# Mutations in an antibody Fv directed at an Erysipelothrix monooxygenase

The target was antibiotic biosynthesis monooxygenase from Erysipelothrix.

Target sequence: MLHKYKEIKRFEVTKDYSQIHMTNFMENSIVKGLPGFESIEMGLNSSNPDYDLVVISFTWESKEAFMNFKKSDAHLQSHKKRTPNPKILKYSATHFEVTDEWSQ

Starting Fv, numbered sequentially along each chain: VH: QVQLVESGGGVVRPGRSLRLSCAASGFTFSSFWMNWVRQAPGKGLEWVAYIKQNSSEKYYRDSVKGRFTISRDDSKNTLYLQMNSLRTEDTAVYYCARDVVGYDSDDDDQLGFDVWGLGTTVTVSS VL: DIVMTQSPLSLSVTPGEPASISCRSSQSLVYDDPIIFLDWYLQKPGHSPQLLIYLVSKRASGVPDRFSGSGSGTEYTLKISRVEAEDVGVYYCMQDSFLPTTFGQGTKLEIK

All structures and mutational effects were obtained by computation, and none was measured experimentally.

(1) The first candidate carried VL Y31E, replacing a CDR-L1 tyrosine that lay against target Arg82. The predicted verdict was neutral, and the starting design remained the incumbent. The glutamate formed a salt bridge with target Arg82, hydrogen-bonded to the Asn85 backbone and touched Ile88. VL Asp32 and Asp33 lost their hydrogen bonds to target His79, which may have cancelled these gains.

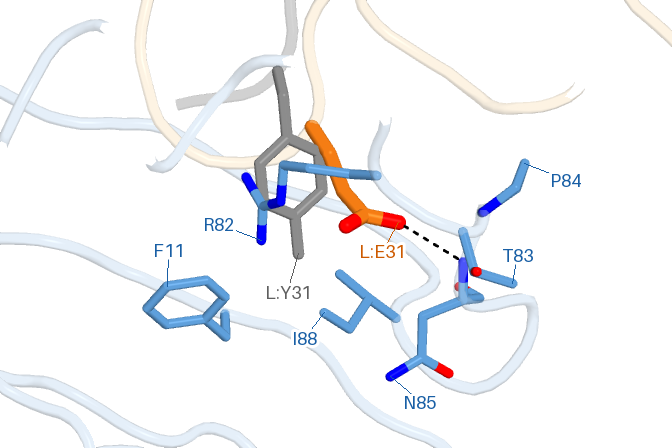
VL Y31E, with the old side chain in gray, the new one in orange, and target residues including Arg82, Asn85 and Ile88 in blue. In every panel, a dashed line is a polar contact in that particular model; the text goes by what most predictions agree on, which may be fewer bonds.

(2) VL Y31E was next paired with VH S105K, at a CDR-H3 serine that grazed target Asp73. Predicted affinity increased, and this candidate became the incumbent. VL Glu31 contacted target Asn85 and Ile88, while VH Lys105 found no stable partner. Since Y31E alone had been neutral, the lysine probably contributed, perhaps by offsetting the negative charge of CDR-H3 near target Asp73.

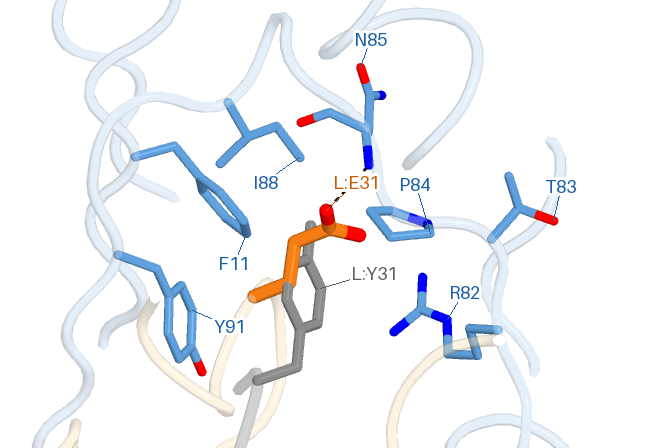
VL Y31E with target Arg82, Asn85, Ile88 and Tyr91.

(3) VH N35G removed a side chain hydrogen-bonded to target Lys81, and VL F37I removed a ring resting on target Leu76, His79 and Lys80. For this pair, modelled binding became far worse. No reliable pose emerged, so the loss could not be traced to either mutation.

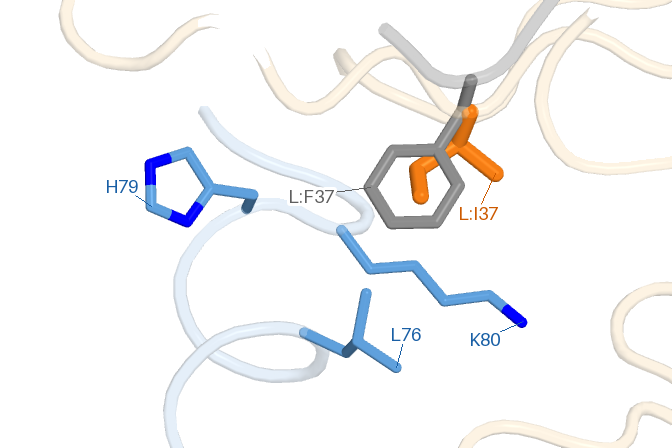
VL F37I with target Leu76, His79 and Lys80.

(4) VH D106N and D108N neutralized two CDR-H3 aspartates that had no persistent target contact. The candidate appeared in the predictions to bind more strongly than the incumbent and replaced it. Neither asparagine engaged the target, so direct contacts did not explain the gain. A less acidic loop may have been repelled less by target Asp73.

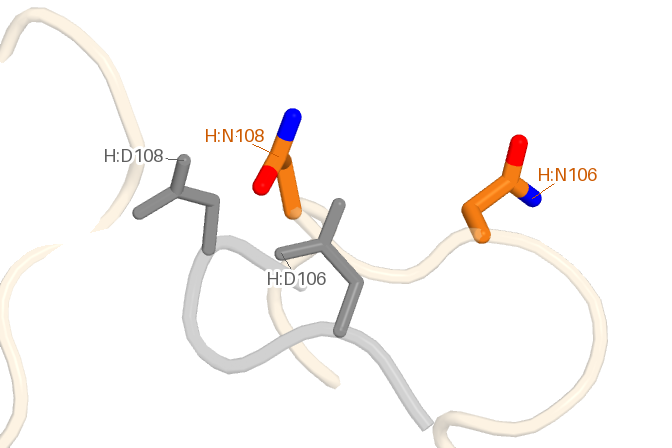
VH D106N and D108N, with the previous binder superimposed on the new pose and no target residue near enough to draw.

(5) VH D99Y replaced an aspartate salt-bridged to target Lys80 and Lys81. It came with VH D104T, at an aspartate that made a backbone hydrogen bond to target Asp73 despite their like charges. The computed verdict was a large loss, and the Fv could not be placed with confidence. Exchanging the lysines' counter-charge for a bulky ring was a plausible cause, although neither mutation was tested alone.

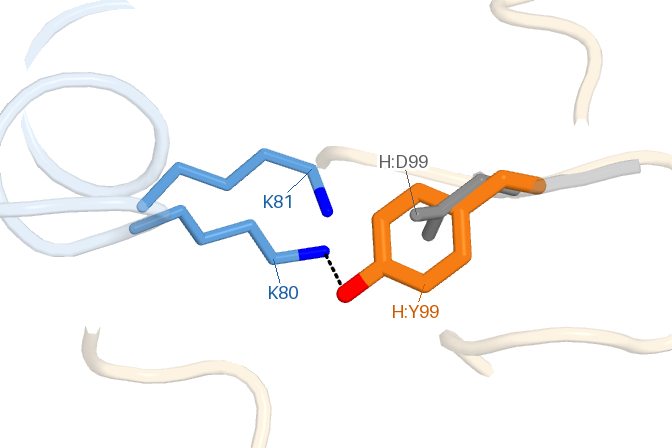
VH D99Y with target Lys80 and Lys81.

(6) VL P34D replaced a CDR-L1 proline that sat against target Tyr91. Predicted affinity increased greatly, making this candidate the incumbent. The aspartate only brushed target Tyr91 and Ala93, while VL Asp32 gained a hydrogen bond to target His79. These contacts hardly accounted for so large an effect, but removing the proline's backbone constraint may have let the loop settle more favorably.

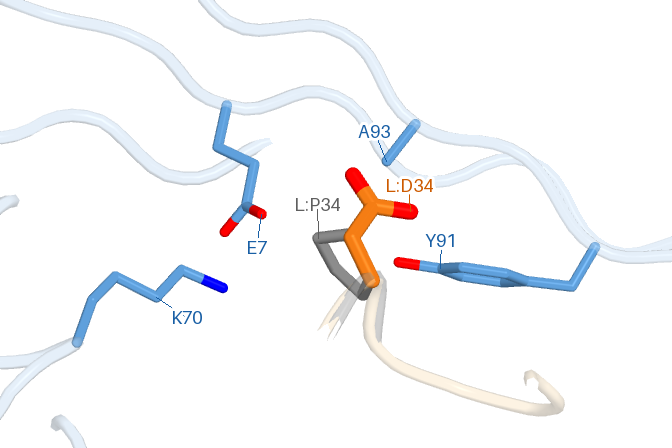
VL P34D with target Glu7, Lys70, Tyr91 and Ala93.

(7) VH W33E and V101L altered a tryptophan covering target Gln77, Lys80 and Lys81 and a valine touching the first two. Here, predicted binding became worse. VH Glu33 hydrogen-bonded to target Gln77 and paired with Lys80, and VH Leu101 additionally reached target Leu76. However, target Lys81 lost its bonds to VH Asn35 and Asp99, suggesting that the indole had helped hold that lysine in place.

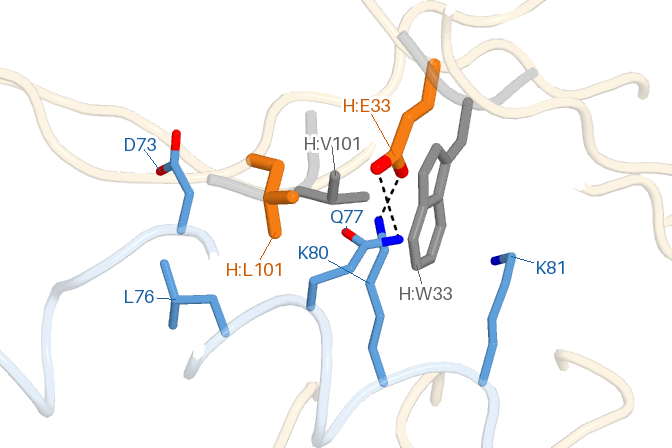
VH W33E and V101L with target Leu76, Gln77, Lys80 and Lys81.

(8) VH E57H changed a glutamate in marginal contact with target Lys81, and VL E31R changed one that lay along target Pro84, Asn85 and Ile88. The modelled candidate seemed to bind far less strongly than the incumbent. The histidine made no lasting contact, and the arginine lost the hydrogen bond to the target Asn85 backbone, merely skimming Ile88 and Tyr91. VL Val30 and Asp32 also lost contacts, so a positive charge near target Arg82 may have displaced CDR-L1.

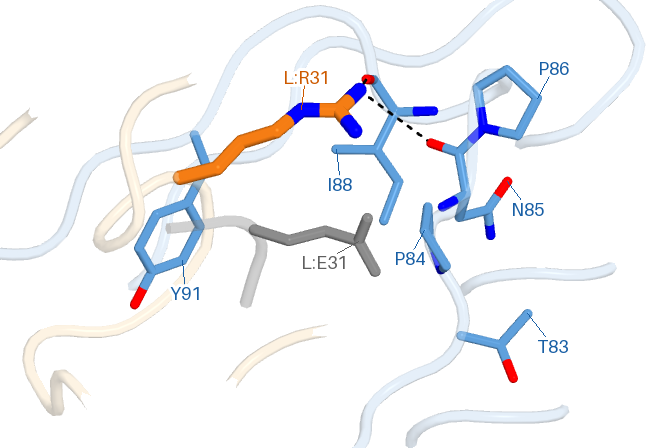
VL E31R with target Pro84, Asn85, Ile88 and Tyr91.

(9) VH G102E added a side chain where glycine lightly touched target Asp73 and Leu76, and VL F37W enlarged the ring on target Leu76, His79 and Lys80. The predicted verdict was a loss. The glutamate pressed against target Asp73, while the tryptophan hydrogen-bonded to the target Leu76 backbone but left His79. VH Leu111 also lost contact with target Leu76. Charge repulsion, crowding or both could have been responsible.

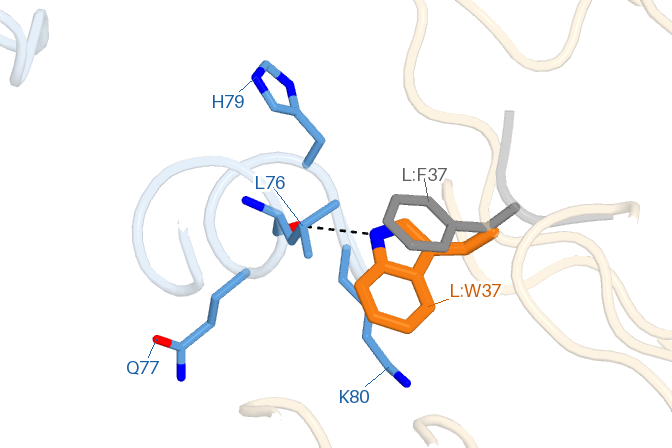
VL F37W with target Leu76, Gln77, His79 and Lys80.

(10) VL V30I and I35S changed a valine beside target Tyr91 and an isoleucine nestled against target His75, Leu76 and His79. Computed affinity decreased. VL Ile30 kept the tyrosine contact, whereas VL Ser35 made only glancing contacts. Reduced nonpolar packing against the target helix was the likelier cause.

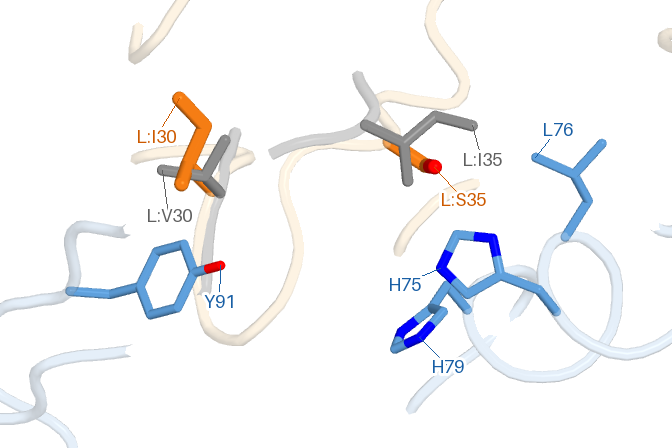
VL V30I and I35S with target His75, Leu76, His79 and Tyr91.

(11) VL I35L changed the same isoleucine, together with VL S97V, at a CDR-L3 serine whose backbone bonded to that of target Lys81 and Arg82. For this pair, predicted binding stayed about where it was, and the incumbent was kept. The leucine still covered target His75 and Leu76, though not His79. The valine preserved both backbone bonds, which presumably depended little on the side chain.

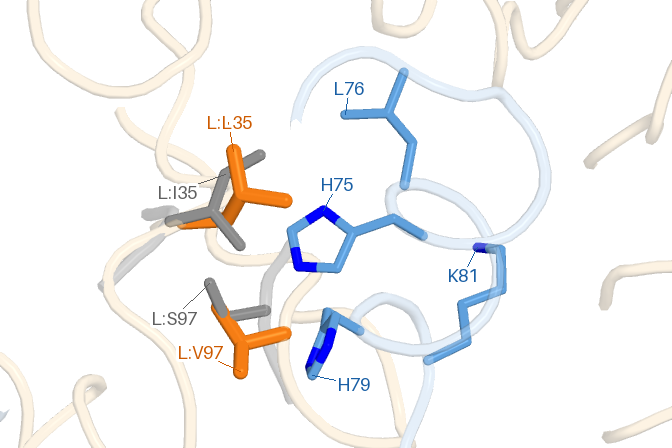
VL I35L and S97V with target His75, Leu76, His79 and Lys81.

(12) VH D99E lengthened the acid paired with target Lys80 and Lys81, and VL I36V shortened a residue without regular target contact. The candidate appeared in the model to bind about as strongly as the incumbent and was not adopted. Both salt bridges survived, although VH Asn35 lost its bond to target Lys81 and VH Val101 its contact with target Lys80. Charge seemed to matter more than length at VH position 99.

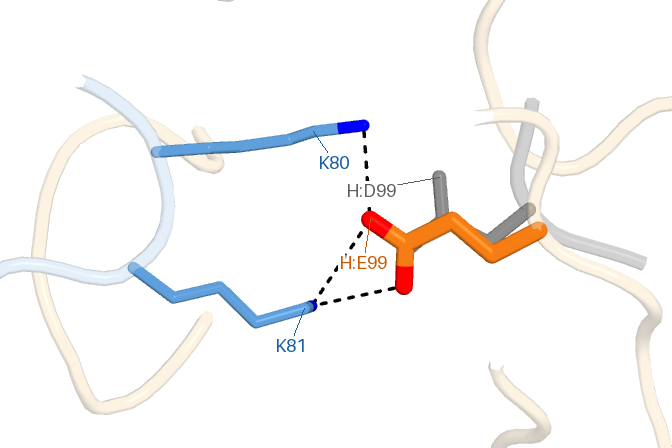
VH D99E with target Lys80 and Lys81.

(13) VH D99E was then combined with VL E31Y, restoring tyrosine where glutamate met target Pro84, Asn85 and Ile88. The computed verdict was a loss. The tyrosine kept those contacts, and VH Glu99 behaved as before, so the contacts offered no clear explanation. Comparison with the preceding candidate suggested that negative charge at VL position 31 was useful in this background.

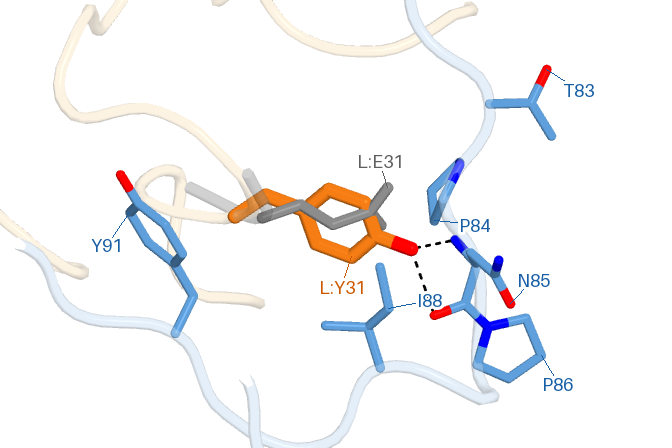
VL E31Y with target Pro84, Asn85 and Ile88.

(14) VL D32F replaced an aspartate that salt-bridged target Arg82, hydrogen-bonded to His79, touched Phe11 and made a backbone hydrogen bond with Lys9. Predicted affinity decreased sharply. The phenylalanine lay against target Arg82, Ile88 and Tyr91, with a backbone hydrogen bond to the last, and VL Asp33 took over the bond to target His79. The new packing apparently could not replace the carboxylate's polar network.

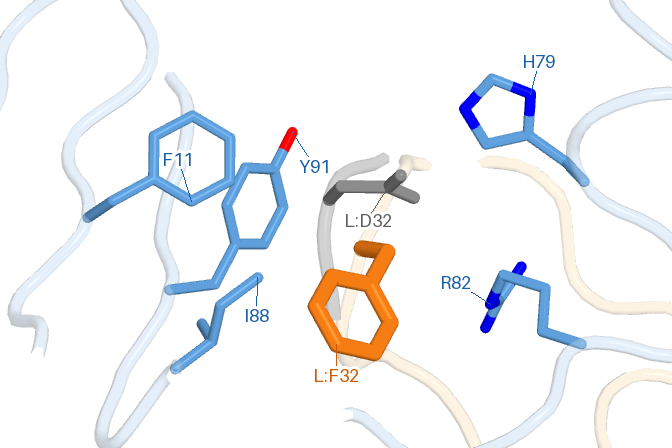
VL D32F with target Phe11, His79, Arg82, Ile88 and Tyr91.

The best design overall was candidate 6, carrying VH S105K, D106N and D108N with VL Y31E and P34D. It was predicted to bind far better than the starting Fv, through a confidently modelled interface.

Final sequence: VH: QVQLVESGGGVVRPGRSLRLSCAASGFTFSSFWMNWVRQAPGKGLEWVAYIKQNSSEKYYRDSVKGRFTISRDDSKNTLYLQMNSLRTEDTAVYYCARDVVGYDKNDNDQLGFDVWGLGTTVTVSS VL: DIVMTQSPLSLSVTPGEPASISCRSSQSLVEDDDIIFLDWYLQKPGHSPQLLIYLVSKRASGVPDRFSGSGSGTEYTLKISRVEAEDVGVYYCMQDSFLPTTFGQGTKLEIK

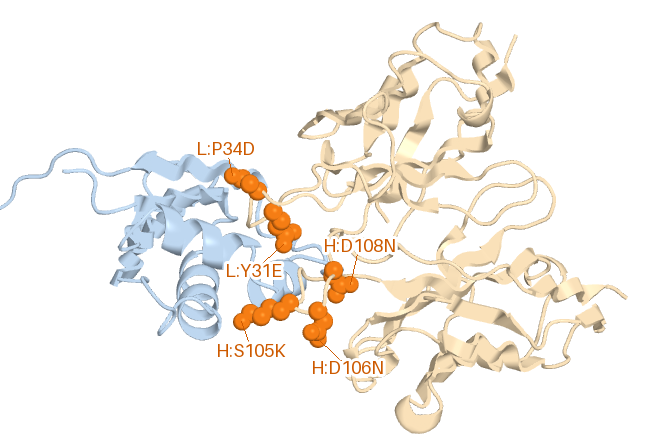
The final complex, with the target in pale blue, the Fv in pale orange and the side chains that differ from the start as orange spheres.

Taken together, the predictions favored carboxylates facing the target's basic Lys80–Arg82 segment. VH Asp99 and VL Asp96 met the two lysines, with glutamate tolerated at VH position 99, while VL Asp32 joined target Arg82 to His79. Around these charges, the preferred designs retained the aromatic VH Trp33 and VL Phe37, the hydrogen-bonding VH Asn35, a large aliphatic residue at VL position 35, and backbone pairing through CDR-L3. At the periphery, the predictions favored a less acidic CDR-H3 across VH positions 105–108, aspartate over proline at VL position 34 and, less certainly, glutamate at VL position 31.

They disfavored an aromatic ring in place of VL Asp32. On the evidence of paired mutations, they also disfavored tyrosine at VH position 99, arginine at VL position 31, an extra acid beside target Asp73, and smaller side chains at the main packing positions along target His75–Lys81.